Side-chain chemistry at a nanobody interface with a VapC toxin

A surface made of prolines, short aliphatic side chains, serines and exposed backbone poses a mixed chemical problem: a binder must cover the nonpolar groups while replacing the hydrogen bonds that polar groups lose to displaced water. The site studied here, on a type II toxin-antitoxin system VapC family toxin from Synechocystis, was of this kind. All structures and outcomes were computational predictions, and nothing was measured in the laboratory.

The target sequence was: MKLLFDTHIILWYLEGNTNLNRNLIPVIKNPQNKLHASMASLWEVSIKVGLGKLLLDRPFCELKENLKENDFKIIDITFSDTLCNESLPLHHRDPFDRILISQAISRSMTLVSQDSKFKQYPVKILEL

The starting nanobody, numbered sequentially rather than by an antibody scheme, was: EVQLVESGGGLVQAGGSLRLSCVASGITIGNNLLAWYRQPPGNERDWVATIGKHIINYADSVKGRFTVSRDNAKNTLYLQMNSLEPEDTATYYCWDSDNNIWGQGTLVTVSS

Here is the predicted structure of the unmutated complex.
Amino acid sequence: MKLLFDTHIILWYLEGNTNLNRNLIPVIKNPQNKLHASMASLWEVSIKVGLGKLLLDRPFCELKENLKENDFKIIDITFSDTLCNESLPLHHRDPFDRILISQAISRSMTLVSQDSKFKQYPVKILEL
Amino acid sequence: EVQLVESGGGLVQAGGSLRLSCVASGITIGNNLLAWYRQPPGNERDWVATIGKHIINYADSVKGRFTVSRDNAKNTLYLQMNSLEPEDTATYYCWDSDNNIWGQGTLVTVSS
């Protein structure tokens, strides 16, 4: 499966946080799954760290290599993603959530999130 | 009252084709982000296809066999299903995600 992870799931996994649903561990470790993180998620993290609203276990400058070490591919925002976002229904106002949903739709990826708000969109959400 | 009504389901032999329709009333589907889902017997509802203003995407299991389209003059969403397999047996639902409205579903049974 092509999986796109929301920001909280990424951080919880990398830090071993117990808020992560443990049933995600075998999914993430399955080599048949292609793991993706959005540059939009990294941007969101950089903002929150810079504002003092988020504390990371490892410095932010290590996040790219930490993702690579855990087999996550970082994906950029394309113009096709932004076209999808322009027509996306306004169920969410959070721009980071909206671009994640848009990327999952435009690229046919399965979203990995514990947030039920994503169910308002015609995107495949990983069921455990 | 706002509703979506699916039709065109039925019994078909493997390798056959069906065209499903989803007629909207009380709303204009326009460029809304619309989708087809299916629920196989005894299973969860699964994504099939999405059509929006600038996007058309399909689940891997139906890619190349199914085509989603819309006719705004008829306020109707379509799913053309070709080369049907027994695994395509399900209740098919249309969804307008802009308005968060589901149809009631139409049953498709594919026999060998």
């Amino acid at each position: 499966m092509k999986l796109l992870f929301d920001t909280h799931i990424i951080l919880w996994y990398l830090e071993g946080n117990t808020n992560l649903n443990r049933n995600l561990i075998p999914v993430i470790k399955n080599p048949q799954n292609k793991l993706h993180a959005s540059m939009a998620s990294l941007w969101e993290v950089s903002i929150k760290v810079g504002l003092g609203k988020l504390l990371l276990d490892r410095p932010f400058c290590e996040l790219k290599e930490n993702l690579k070490e855990n087999d996550f591919k970082i994906i950029d925002i394309t113009f096709s993603d932004t076209l999808c976002n322009e027509s996306l229904p306004l169920h969410h106002r959070d721009p980071f959530d909206r671009i994640l949903i848009s990327q999952a739709i435009s690229r046919s990826m399965t979203l990995v999130s514990q947030d039920s708000k994503f169910k308002q969109y015609p995107v495949k959400i990983l069921e455990l | 009252e706002v509703q979506l009504v699916e039709s065109g389901g039925g019994l078909v032999q493997a390798g056959g084709s069906l065209r499903l329709s989803c007629v909207a009333s009380g709303i204009t589907i326009g460029n809304n982000l619309l989708a087809w889902y299916r629920q196989p017997p005894g299973n969860e509802r699964d994504w099939v296809a999405t059509i929006g203003k600038h996007i058309i995407n399909y689940a891997d299991s139906v890619k190349g066999r199914f085509t989603v389209s819309r006719d705004n003059a008829k306020n109707t969403l379509y799913l053309q299903m070709n080369s049907l397999e027994p695994e395509d047996t399900a209740t098919y639902y249309c969804w307008d995600s802009d308005n968060n409205i589901w149809g009631q579903g139409t049953l498709v049974t594919v026999s060998s």

Initially, binder residues L33, A35, Y37, T50, W95 and S97 gathered around target P122, a loop residue. The binder's CDR2 reached the helical segments bearing target L83 and I105, and its framework D46 formed a salt bridge with target K124. Each variant was made from and compared with the best design so far, called the parent.

The first replacement, S97N in CDR3, made the nanobody less likely to bind, by the model. Binder S97 had rested on target P122 and hydrogen-bonded through its backbone to target H91. The variant could not be placed reliably, perhaps because the larger amide lacked room.

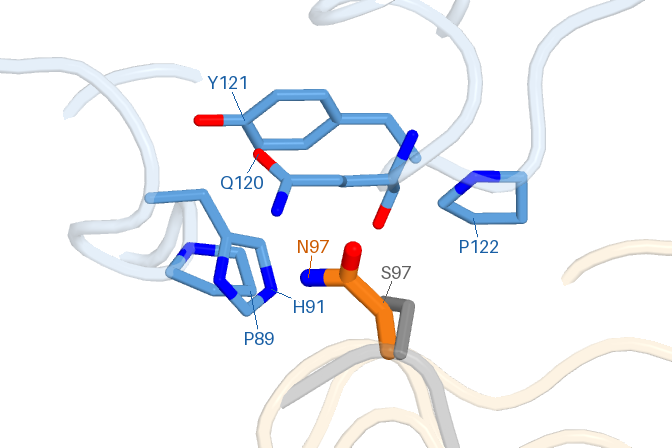
S97N is overlaid on the parent's pose near target H91 and P122, with the old side chain gray, the new one orange and target residues blue. The close-ups each come from a single predicted structure, whose polar contacts are dashed; the text counts only contacts that most of the models share.

N57F+S97R also lowered the predicted likelihood of binding. In CDR2, binder N57 had hydrogen-bonded to target S108 and the backbone of target I105 and S106. Phenylalanine cannot make such side-chain bonds, and arginine would add bulk and charge beside target P122. No dependable pose emerged, and either replacement could have been responsible.

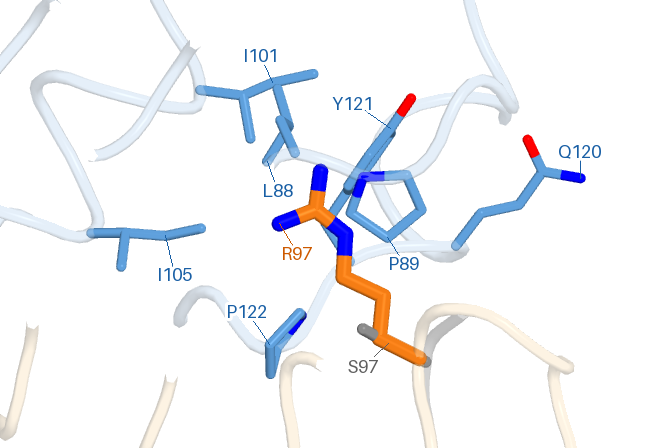
S97R is shown on the parent's pose among target L88, P89, Y121 and P122.

With D98F, in CDR3, the model judged binding less likely. The aspartate had lain against target P89, whereas the variant's position was uncertain. Aromatic rings often stack well on proline, but this position apparently offered no such opportunity.

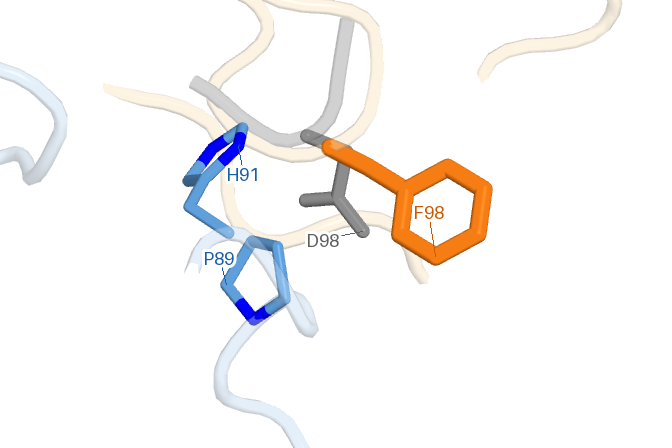
D98F is shown beside target P89 and H91.

L33M+D98N was more likely to bind, by the model, and became the parent. In CDR1, methionine kept leucine's contacts with target P89 and P122 and also reached target L88, although binder A35 lost touch with P122. Asparagine stayed against P89 without aspartate's charge. A flexible hydrophobic chain and a neutral amide could both suit this nonpolar patch, and this comparison did not separate them.

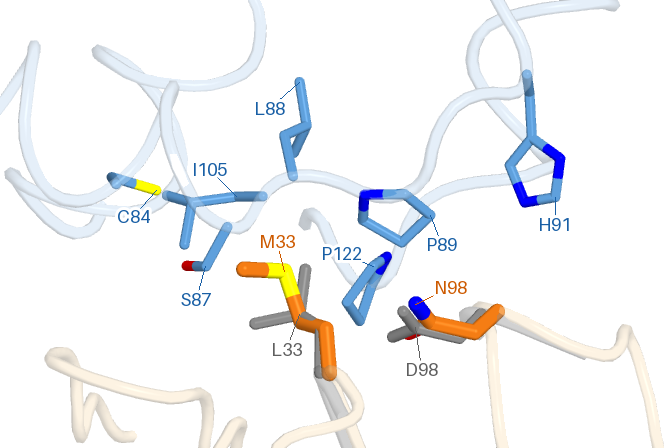
L33M+D98N is shown with target L88, P89, H91 and P122.

H54A+S97N left the nanobody far less likely to bind in the prediction. Binder H54 had touched target L83, and binder S97 had touched target P122, but the variant had no well-defined pose. S97N had already been unfavorable alone, and removing the histidine ring may have added to the cost.

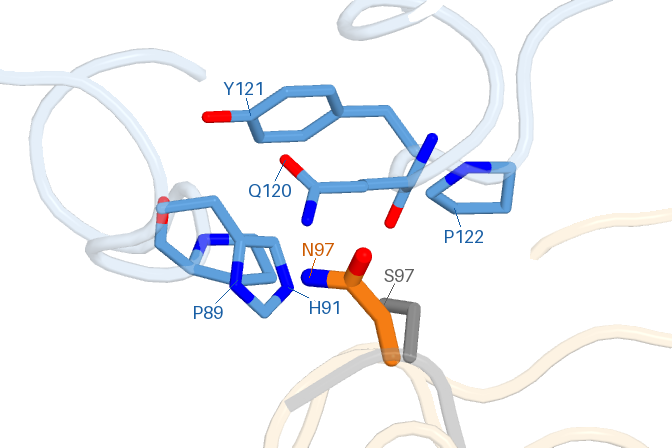
S97N is superimposed on the parent's pose near target H91, Q120 and P122.

Predicted binding became far less likely with N98F. The asparagine's contact with target P89 gave way to an unresolved arrangement. Phenylalanine had now fared worse than both aspartate and asparagine, suggesting that this position suited a small polar group.

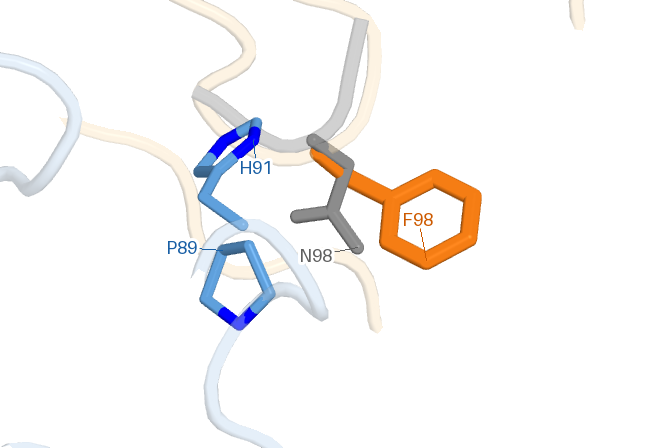
N98F is shown next to target P89 and H91.

The model rated K53R+Y58S+S97I+N98D far less likely to bind. In the parent, binder K53 had formed a salt bridge with target E86, binder Y58 had grazed target S108, and binder S97 and N98 had lain on the target prolines. With no trustworthy pose, the loss could not be assigned to any one replacement.

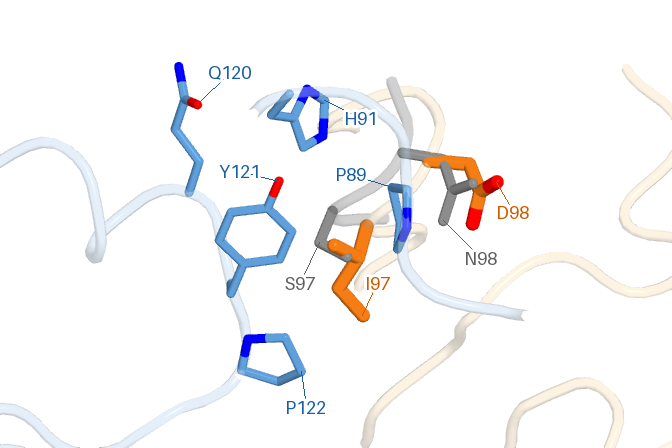
S97I and N98D are shown with target P89, H91 and P122.

T50L+K53Q+W95Q+S97Y was likewise far less likely to bind, by the model, and found no settled placement. It removed the hydroxyl of binder T50, a residue hydrogen-bonded to the backbone of target P122, and the charge of binder K53. It also removed the binder W95 ring from target Q120, Y121 and P122 and enlarged binder position 97. Any of these could have disturbed the fit.

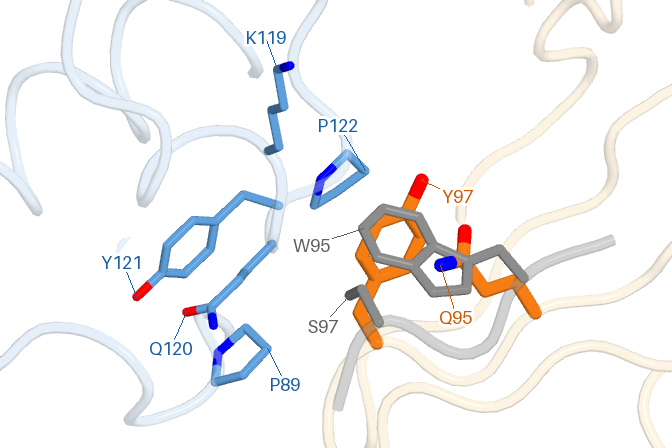
W95Q and S97Y are shown near target Q120, Y121 and P122.

N57S raised the modelled likelihood of binding and was carried forward with L33M+D98N. Serine kept the hydrogen bonds to target S108 and the backbone of target I105, gave up the one to target S106, and nestled against I105. Elsewhere, binder K53 lost contact with target S87. The shorter side chain may have allowed a closer fit that outweighed the lost bond.

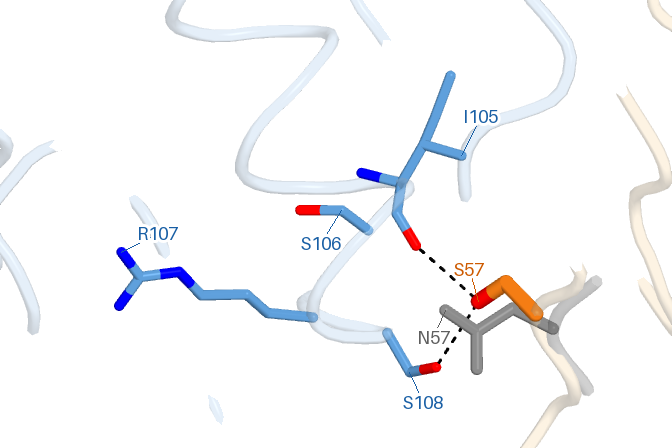
N57S is shown against target I105, S106, R107 and S108.

Against this new parent, S57N+N98D was computed to be far less likely to bind. Binder N57 regained the bond to target S106 but no longer packed against target I105, binder K53 returned to target S87, and binder D98 remained on target P89. The loss exceeded the earlier gain from N57S, suggesting that the restored charge at position 98 also carried a cost.

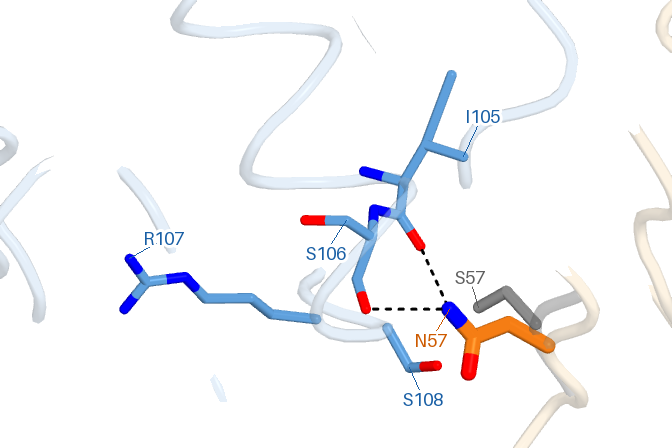
S57N is shown beside target I105, S106 and S108.

T50D, in CDR2, made binding far less likely according to the model. Threonine had both packed against target P122 and hydrogen-bonded to its backbone. The nanobody now adopted a different pose, in which the aspartate formed a salt bridge with target R22. Burying a carboxylate against proline was probably unfavorable, and the new ion pair did not compensate.

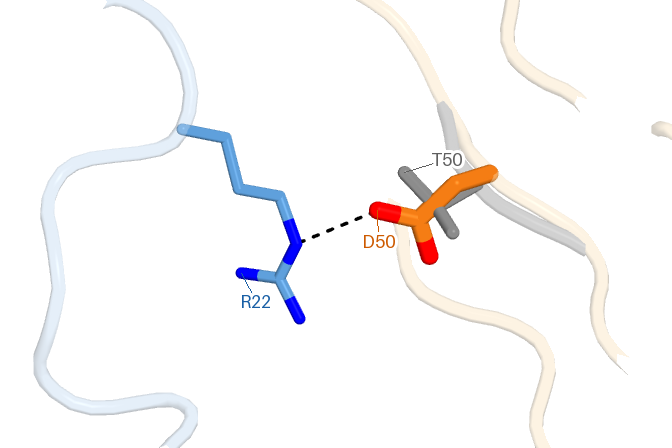
T50D is shown with target R22, the parent being laid onto the variant's pose.

For H54D+I55T+S57D+N98D, the predicted chance of binding fell steeply. These binder positions had contacted target L83, S106, I105 and P89, respectively, and no reliable complex was obtained afterward. Several carboxylates facing nonpolar side chains would be costly to strip of water, although their individual effects were not resolved.

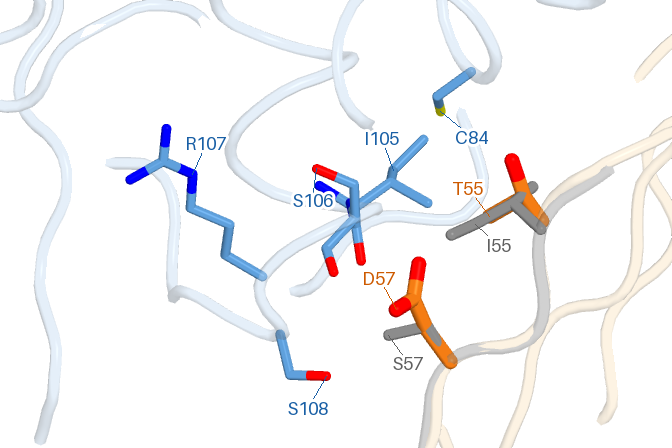
I55T and S57D are overlaid on the parent's pose near target C84, I105, S106 and S108.

W95S, in CDR3, was less likely to bind, by the model. Tryptophan had spanned target Q120, Y121 and P122, whereas serine made no persistent contact. Binder S97 gained a hydrogen bond to the backbone of Q120, which apparently could not replace the broad surface of the ring.

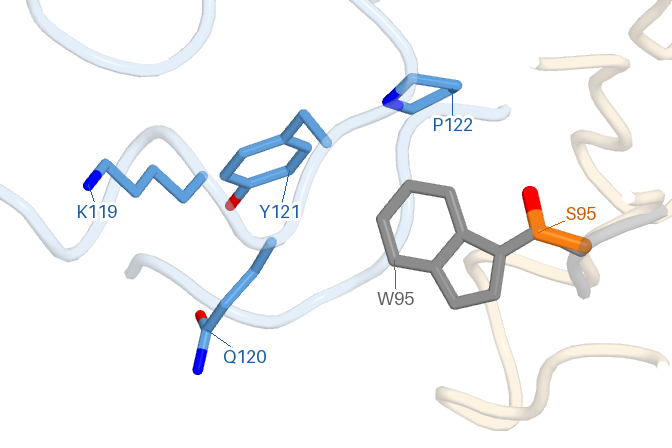
W95S is shown with target K119, Q120, Y121 and P122.

S57N+Y58F reduced the computed likelihood of binding. Asparagine again traded packing against target I105 for a hydrogen bond to the backbone of target S106, while phenylalanine, like tyrosine, only brushed target S108. The result agreed with a preference for serine at binder position 57, though Y58F was not tested alone.

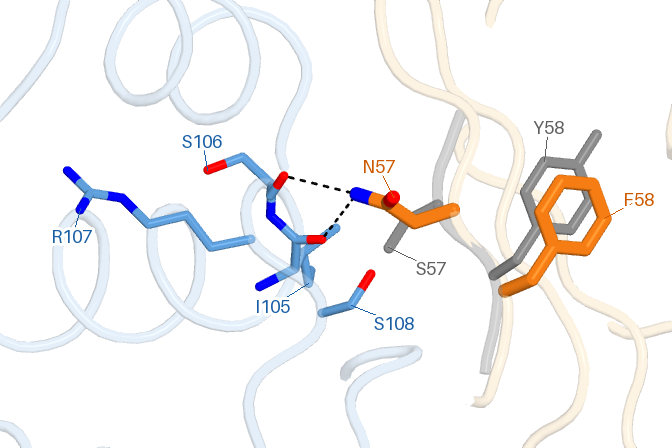
S57N+Y58F is shown beside target I105, S106 and S108.

With M33G, the model found the nanobody far less likely to bind. Methionine had bridged target L88, P89 and P122, and the variant could not be positioned with confidence. Glycine presumably left that nonpolar surface uncovered and may also have loosened CDR1.

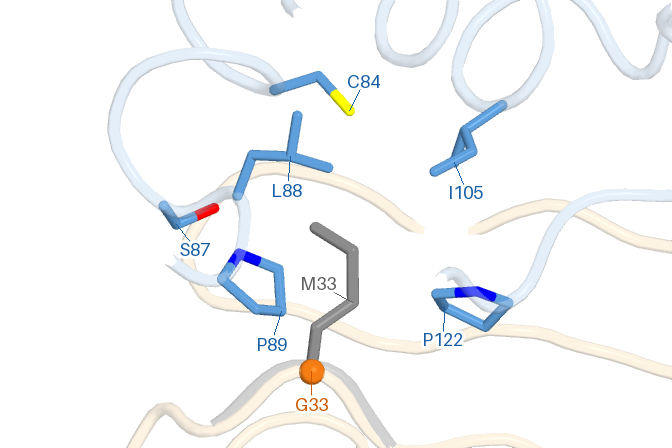
M33G is placed on the parent's pose among target L88, P89, I105 and P122.

G52A+H54Y+I55V+Y58M, all in CDR2, was more likely to bind, by the model, and was retained. Alanine lightly touched target S87, where glycine had made no lasting contact, and tyrosine took over histidine's contact with target L83. Valine lay against target C84, whereas isoleucine had met target S106, and the faint contact of binder position 58 with target S108 became a hydrogen bond from the binder's backbone. Binder M33 additionally reached target S87 and I105, while binder K53 lost its salt bridge with target E86. Better nonpolar packing may have outweighed that loss, but no single replacement could be credited.

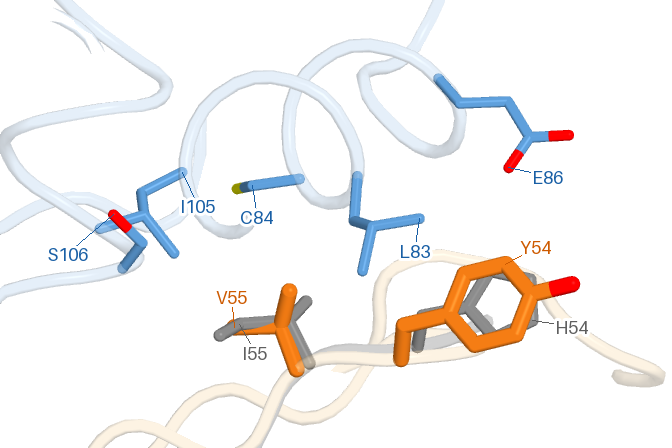
H54Y and I55V are shown with target L83, C84, E86, I105 and S106.

This variant, carrying L33M+G52A+H54Y+I55V+N57S+Y58M+D98N, was the best overall. Its interface was predicted with confidence, and by the model it was far more likely to bind than the starting nanobody.

Its sequence was: EVQLVESGGGLVQAGGSLRLSCVASGITIGNNMLAWYRQPPGNERDWVATIAKYVISMADSVKGRFTVSRDNAKNTLYLQMNSLEPEDTATYYCWDSNNNIWGQGTLVTVSS

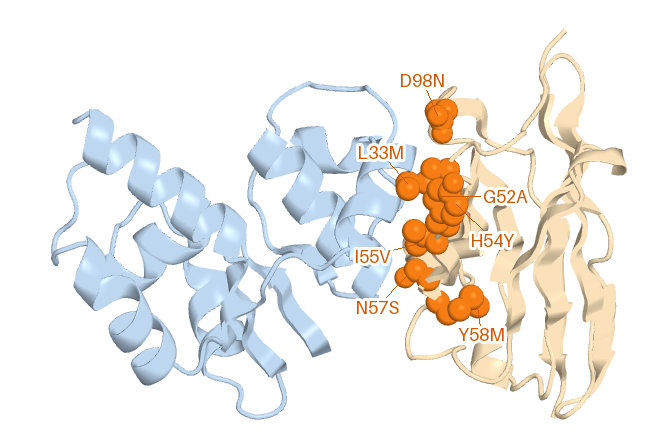
The whole final complex is shown with the target pale blue, the binder pale orange and side chains that differ from the start as orange spheres.

Overall, the predictions favored a binder that covered target P89, I105 and P122 with uncharged side chains and hydrogen-bonded to the neighboring backbone. On the binder, this meant a flexible hydrophobic methionine at position 33, a broad tryptophan ring at 95, and a threonine at 50 that both packed and hydrogen-bonded. Small polar residues were preferred nearby: serine at 57 and 97, and probably asparagine over aspartate at 98. A ring at binder position 54 and valine at 55 covered target L83 and C84, although they were favored only as part of a group.

The predictions disfavored cutting back binder positions 33 or 95, enlarging 97, or placing phenylalanine at 98 or aspartate at 50. Keeping every polar contact was not required: the salt bridge to target K124 persisted, but the one to target E86 and the hydrogen bond to target S106 were each lost in variants that the model preferred.